Nanobody replacements against a bacterial antibiotic biosynthesis monooxygenase

Target monooxygenase: MYTLIARWTIKEDCAPQACTALRQLARAVRKNEPDTLLYLIHLPDPKGLSLPTQSPLVVTFFEVYRNKAAFLAHLNGKIFQAFVARHRDLFLTTTATGDDGKPVVSPFVLVDALRREAGYVRRAAATG

Starting nanobody (VHH): QVQLVESGGGLVQAGDSLRLSCAASGRTFSIYIMAWFRQAPGKEREFVAAIRWSSGKTYYADSVRGRFTISKDNAKNTVNLRMNSLKSEDTAIYYCAAQDEDIRGLLISFSFYLYWGQGTQVTVSS

Backbone model:
């Protein structure tokens, strides 16, 4: 299995539109990507504990893929690529330019690939 | 599995040129992409340039495009960064990084690189 945490940042005043788009993304991934085993999109709980203090605009993804190839297929796939192309203006992004003049755009602030050392998931918490 | 060692940093004046080198050792046959990142005091590590190992395709941050050139030497397993027209805002620790997988647009995100050098300081005085 291939497990990672990713973080993006929503632009100021874009939270309602970004949340709507992110819900659509999660539904499309669930419907079309059977090798994406877990795809959870979180916003900070405004009444929750945060240490250190965190911006309410930070989006945290918990992701589990069957293997690394499944993660790369999601990343390079039509669903994720179309989502970024359509909605990039809702998130903070970084860009670079290839030698062909075409832009490369990334909304990722953080991506940590993780190796599970210990733990469990109960059936009530798992996605089907 | 891959070790990276940077060299070539130093103190220069604005407008000068400088060449950084990154030597790779270990399982270098698996390298897909190499990149340079930099980190100024109090700032996050930011993308500078990348080169895909097999194709030679290059990518540049907008702040350095036209001034910096990334290149590779397959025989020496090295990547170079020629930095022309240096400015005070180019002052940073420069890090060499490598990844053995195709990361597409994530090539500009430092979190997707597996292997890192220790960094080399570049200081540009006005």
């Amino acid at each position: 299995m291939y497990t990672l945490i990713a973080r993006w940042t929503i632009k100021e005043d874009c939270a309602p539109q970004a949340c709507t788009a992110l819900r659509q993304l999660a539904r499309a991934v669930r419907k079309n990507e059977p090798d994406t085993l877990l795809y959870l999109i979180h916003l900070p709980d405004p009444k929750g504990l945060s240490l250190p203090t965190q911006s309410p605009l930070v989006v945290t993804f918990f992701e589990v893929y069957r293997n690394k190839a499944a993660f790369l297929a999601h990343l390079n796939g039509k669903i994720f690529q179309a989502f970024v192309a359509r909605h990039r203006d809702l998130f903070l992004t970084t860009t670079a330019t290839g030698d062909d003049g075409k832009p490369v755009v990334s909304p990722f602030v953080l991506v940590d690939a993780l190796r599970r050392e210990a733990g469990y998931v109960r059936r009530a918490a798992a996605t089907g | 599995q891959v070790q990276l060692v940077e060299s070539g940093g130093g103190l220069v004046q604005a407008g000068d040129s400088l060449r950084l080198s990154c030597a790779a050792s270990g399982r270098t046959f698996s390298i897909y992409i190499m990149a340079w990142f930099r980190q100024a005091p109090g700032k996050e590590r930011e993308f500078v340039a990348a080169i895909r190992w097999s194709s030679g395709k290059t990518y540049y941050a907008d702040s350095v495009r036209g001034r910096f050139t990334i290149s590779k030497d397959n025989a020496k397993n090295t990547v170079n960064l020629r930095m022309n027209s240096l400015k005070s805002e180019d002052t940073a620790i420069y890090y060499c990084a490598a990844q053995d997988e195709d990361i597409r647009g994530l090539l500009i995100s430092f979190s997707f690189y597996l292997y890192w050098g220790q960094g080399t300081q570049v200081t540009v005085s006005s």

The site had a helical side, including target K68, L72, L75 and N76, and a side of strands and loops running from T94 to V111. The nanobody's CDR2 and nearby framework lay along target A96 to D100, while CDR3 reached both sides. Numbering is sequential along each chain, with no antibody scheme applied.

All structures and binding effects described here were computed, not observed. Each round altered the incumbent, the best design up to that point, and was compared with it.

Round 1 tried S109->Q in CDR3, and the prediction came out level. Serine had hydrogen-bonded to target S106, whereas the longer glutamine only grazed target F108. That bond appeared dispensable, and the starting design remained the incumbent.

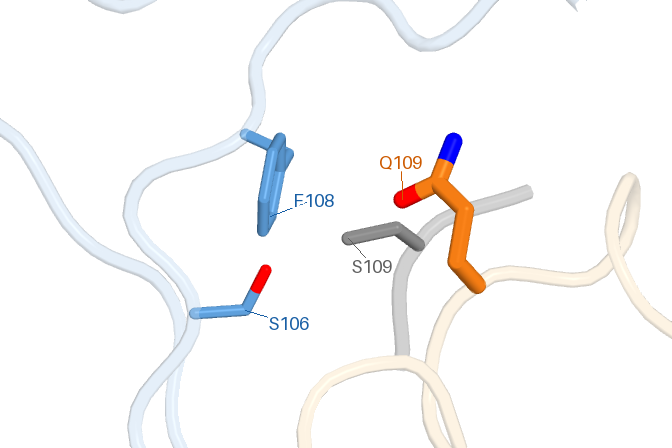
S109->Q near target S106 and F108, with the old side chain in gray, the new one in orange and target residues in blue. In every panel, a dashed line is a polar contact in that particular model; the description keeps to bonds found in a majority of the models.

In round 2, R104->G in CDR3 left predicted binding about the same. Arginine had lain against target N76 and hydrogen-bonded to it, while glycine hardly reached it. The long side chain seemed to contribute little at this stage, and glycine was not adopted.

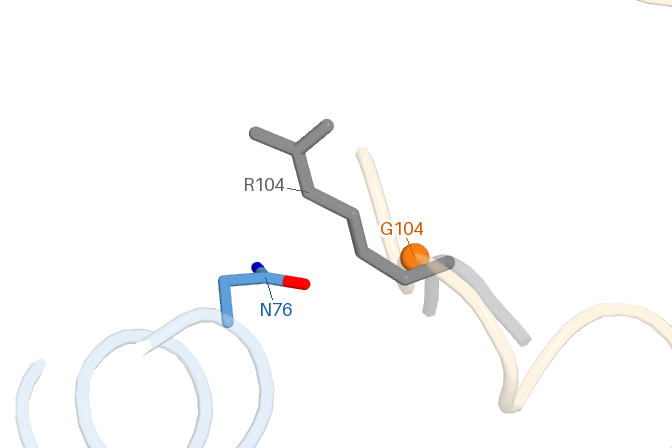
R104->G beside target N76.

Round 3 combined Y59->F in CDR2 with I108->K and S111->P in CDR3, and came out far behind in the prediction. Y59 had rested on target G98 and V104, I108 on target T94, T95 and S106, and S111 had hydrogen-bonded to the backbone of target V111. The variant could not be placed reliably. A charge at a packed position or the loss of serine's hydroxyl could have hurt, but no replacement was isolated.

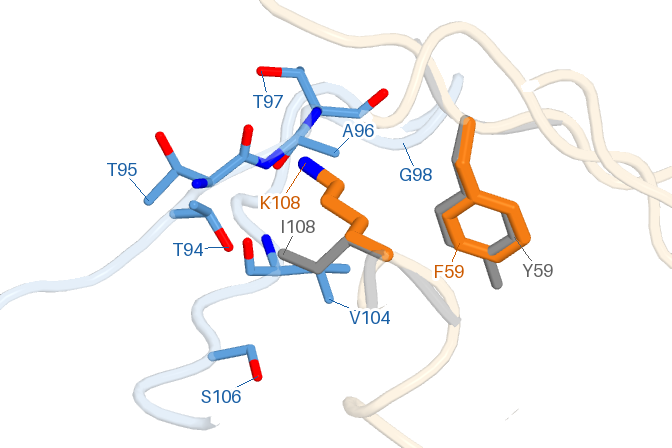
I108->K and Y59->F laid onto the earlier pose, near target T94 to G98, V104 and S106.

F112->L, in round 4, made no appreciable difference to the prediction. Leucine met target F71 and V111 just as phenylalanine had, suggesting that this CDR3 position could manage with a smaller hydrophobic side chain. The incumbent kept F112.

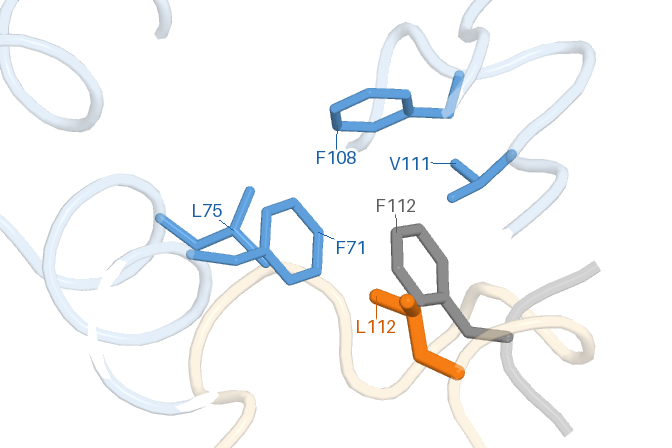
F112->L among target F71, L75, F108 and V111.

Round 5 tested G105->F in CDR3 and ended roughly even in the prediction. Glycine had only brushed the target, whereas the ring settled against target F80, Q81, V84, P107 and F108. Elsewhere, binder I103 gained target L72, but binder K57 lost its salt bridge to target D100, and binder R104 and F112 lost packing. Gains and losses may have cancelled, and the replacement was set aside.

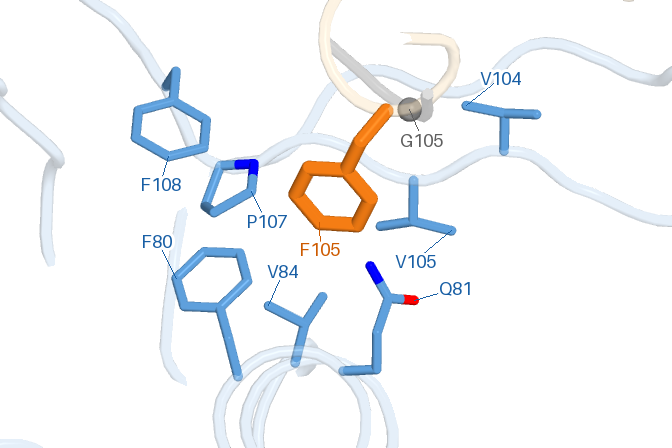
G105->F near target F80, Q81, V84, P107 and F108.

With I103->S in round 6, predicted binding was essentially unchanged. This CDR3 isoleucine had scarcely met target L75, and serine was similarly remote from target L72 and L75, so there was probably little to lose. The K57 salt bridge and some packing by binder R104 and F112 disappeared without evident cost. The incumbent stood.

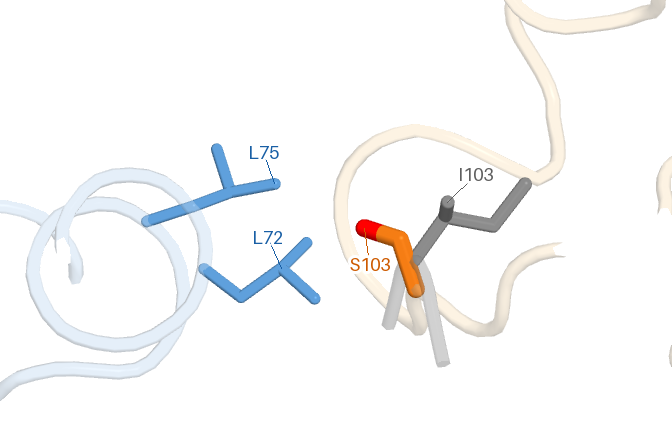
I103->S beside target L72 and L75.

Round 7 made L106->F in CDR3, which was predicted to strengthen binding. Leucine had contacted target F71, L75 and F108. Phenylalanine kept L75 and shifted to target F80 and P107, while binder F112 also reached L75. The broader ring plausibly fitted this hydrophobic patch between helix and strand better. This design became the incumbent.

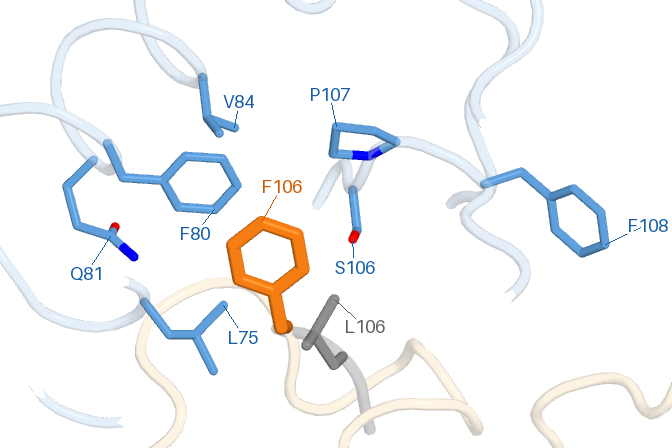
L106->F with target L75, F80, P107 and F108.

In round 8, D102->F in CDR3 was predicted to weaken binding greatly. Aspartate had taken part in a backbone hydrogen bond with target N76, and the variant had no dependable pose. A bulky nonpolar ring may have disturbed the loop at this polar contact. D102 stayed.

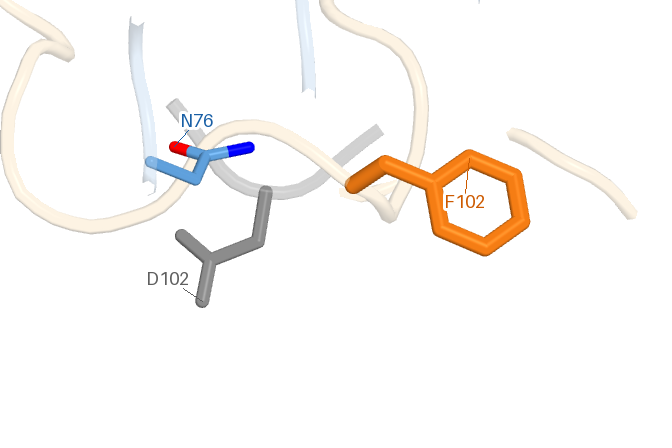
D102->F laid onto the earlier pose, beside target N76.

Round 9 returned to S109->Q, now alongside F106, and the prediction was again a tie. Serine had been only marginally in contact with target S106. Glutamine leaned on that residue and hydrogen-bonded to target T94 and the backbone of target F108. However, binder F106 slipped off target F80 and binder S111 lost its bond to target V111, possibly offsetting the gains. The incumbent was retained.

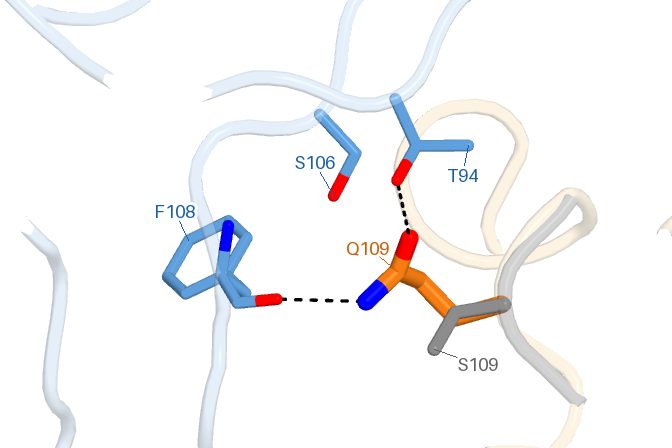
S109->Q with the old binder laid onto the new pose, near target T94, S106 and F108.

Round 10 brought together D102->A, R104->K and F106->P, and fell far behind in the prediction. Binder D102 and R104 had engaged target N76, R104 also reached target Q81, and F106 had covered target L75, F80 and P107. No credible pose remained. Exchanging the ring for a backbone-restricting proline was a plausible cause, though inseparable from the other replacements.

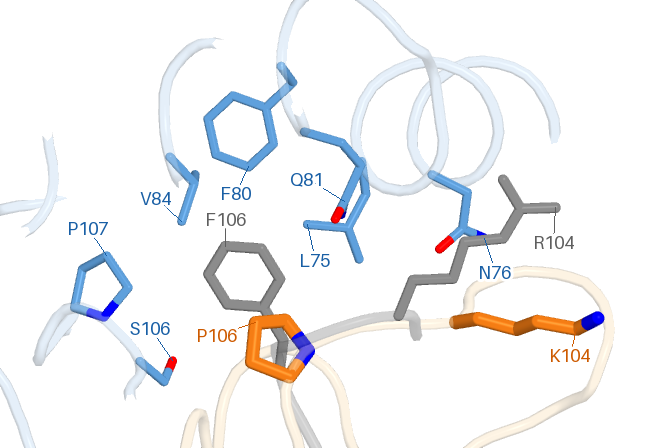
F106->P and R104->K laid onto the earlier pose, near target L75, N76, F80, Q81 and P107.

L107->F in CDR3 came out ahead in the prediction in round 11. Leucine had made no consistent target contact, but phenylalanine reached target V104, probably because the larger side chain could span the gap to that nonpolar surface. Binder R104 gained packing on target Q81 and binder F106 on target V109, while binder I108 let go of target S106. The new incumbent carried F106 and F107.

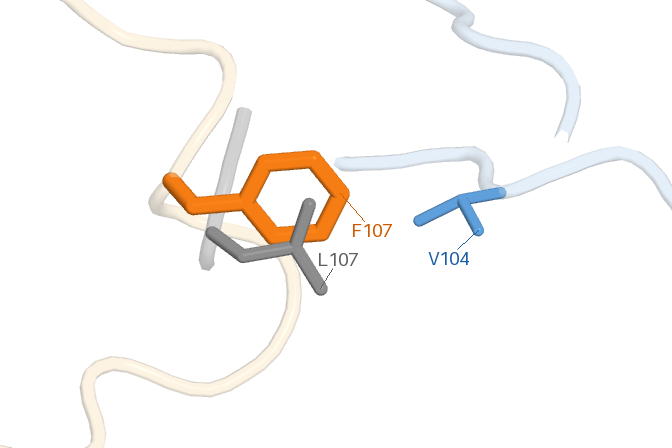
L107->F beside target V104.

Round 12 joined K57->H and Y59->S in CDR2 with D102->N in CDR3, and was predicted to weaken binding sharply. K57 had only skimmed target D99, Y59 had lain on target G98 and V104, and D102 had bonded to target N76. The variant's placement was too uncertain to interpret. Losing tyrosine's flat surface or aspartate's charge might have mattered, but their effects could not be separated.

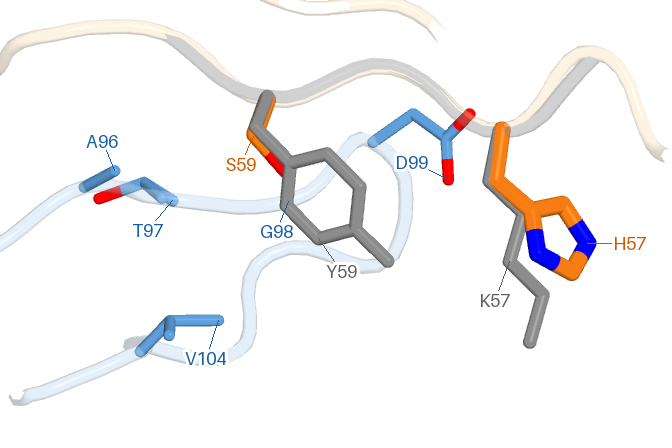
Y59->S and K57->H laid onto the earlier pose, near target A96 to D99 and V104.

In round 13, R104->P came out behind in the prediction and was dropped. Arginine had hydrogen-bonded to target N76 and packed against it and Q81, while proline made only glancing contact with N76. Binder D102 also lost its bond to N76, although binder E101 formed a salt bridge with target K68. Since glycine had been tolerated earlier, the cost may have come from proline's rigidity, or from arginine mattering more in this incumbent.

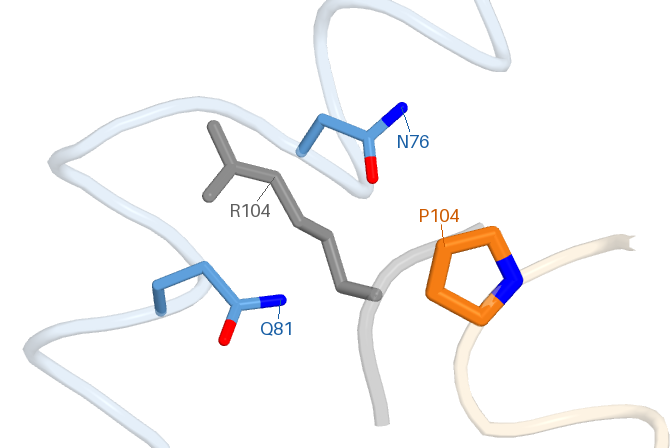
R104->P near target N76 and Q81.

Round 14 tested I108->P, which was predicted to weaken binding by a wide margin. Isoleucine had spread across target T94, T95, A96 and V104, and the variant found no trustworthy pose. Proline has less reach and constrains the backbone, either of which could have spoiled the fit against these strands.

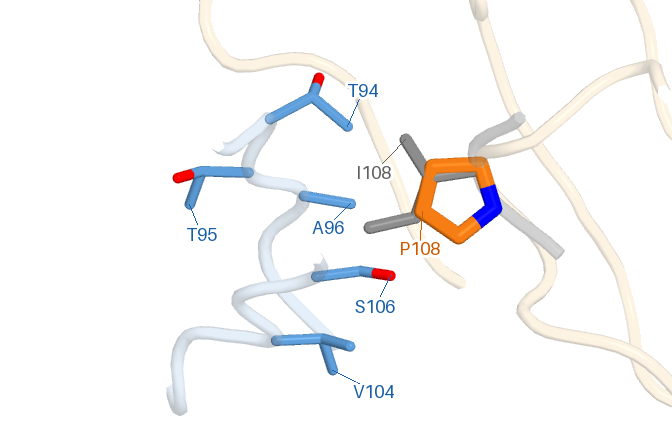
I108->P laid onto the earlier pose, near target T94, T95, A96, V104 and S106.

Round 15 combined E101->D, G105->F and S109->Q, all in CDR3, and was predicted to strengthen binding. The shorter aspartate kept glutamate's contact with target L72 and formed a salt bridge with target K68. F105 traded glycine's backbone bond to target S106 for packing on target V84, S106 and P107. Where serine had barely engaged, Q109 hydrogen-bonded to target S106 and the P107 backbone and rested on target F108.

G105->F and S109->Q had each been neutral alone in earlier designs, and E101->D had no separate test, so the credit belonged to the set. All three entered the incumbent.

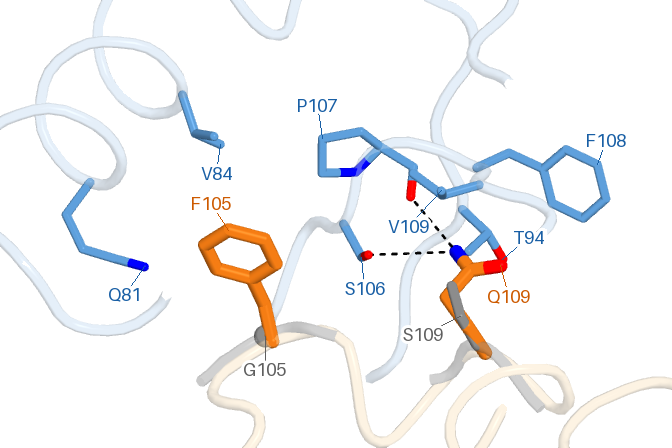
G105->F and S109->Q near target V84, S106, P107 and F108.

Round 16 applied I108->P to this incumbent, and it came out far behind in the prediction. Isoleucine had contacted target T94, T95, A96 and S106, of which proline kept only T94. Binder F105 gained some packing, but binder R104 lost its hydrogen bond to target N76 and binder F106 left target F80. The disturbance apparently spread along the loop, and I108 was kept.

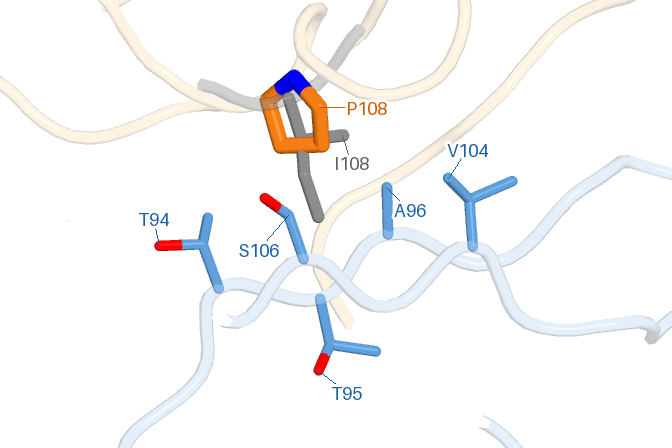
I108->P near target T94, T95, A96, V104 and S106.

The best design overall was that of round 15, carrying E101->D, G105->F, L106->F, L107->F and S109->Q. It came out far ahead of the start in the prediction, with a confidently modelled interface.

Final nanobody: QVQLVESGGGLVQAGDSLRLSCAASGRTFSIYIMAWFRQAPGKEREFVAAIRWSSGKTYYADSVRGRFTISKDNAKNTVNLRMNSLKSEDTAIYYCAAQDDDIRFFFIQFSFYLYWGQGTQVTVSS

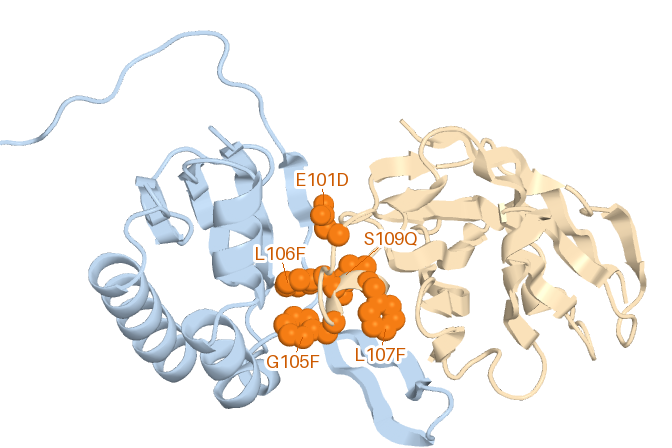
The final complex, with the target in pale blue, the nanobody in pale orange and side chains differing from the start as orange spheres.

The predictions favored a hydrophobic, largely aromatic middle to CDR3. The clearest gains came from binder F106, on target L75, F80 and V109, and binder F107, on target V104. Beside them, binder I108 supplied branched nonpolar packing on target T94 to A96. Binder F105, acidic D101 facing target K68, and Q109 hydrogen-bonding to the target strand were favored as a group. Binder D102 and R104 provided polar contacts with target N76, while positions 103 and 112 tolerated smaller side chains.

Outside CDR3, the favored design retained binder T58, Y60 and D62 hydrogen-bonding to target D99 and T97, Y59 on target G98 and V104, and K57 paired with target D100, although none was tested alone. The predictions argued against proline at binder positions 104 and 108 and a bulky ring at 102. Every variant that replaced binder Y59 or D102 fared much worse, mostly in combinations, so keeping both was the cautious reading.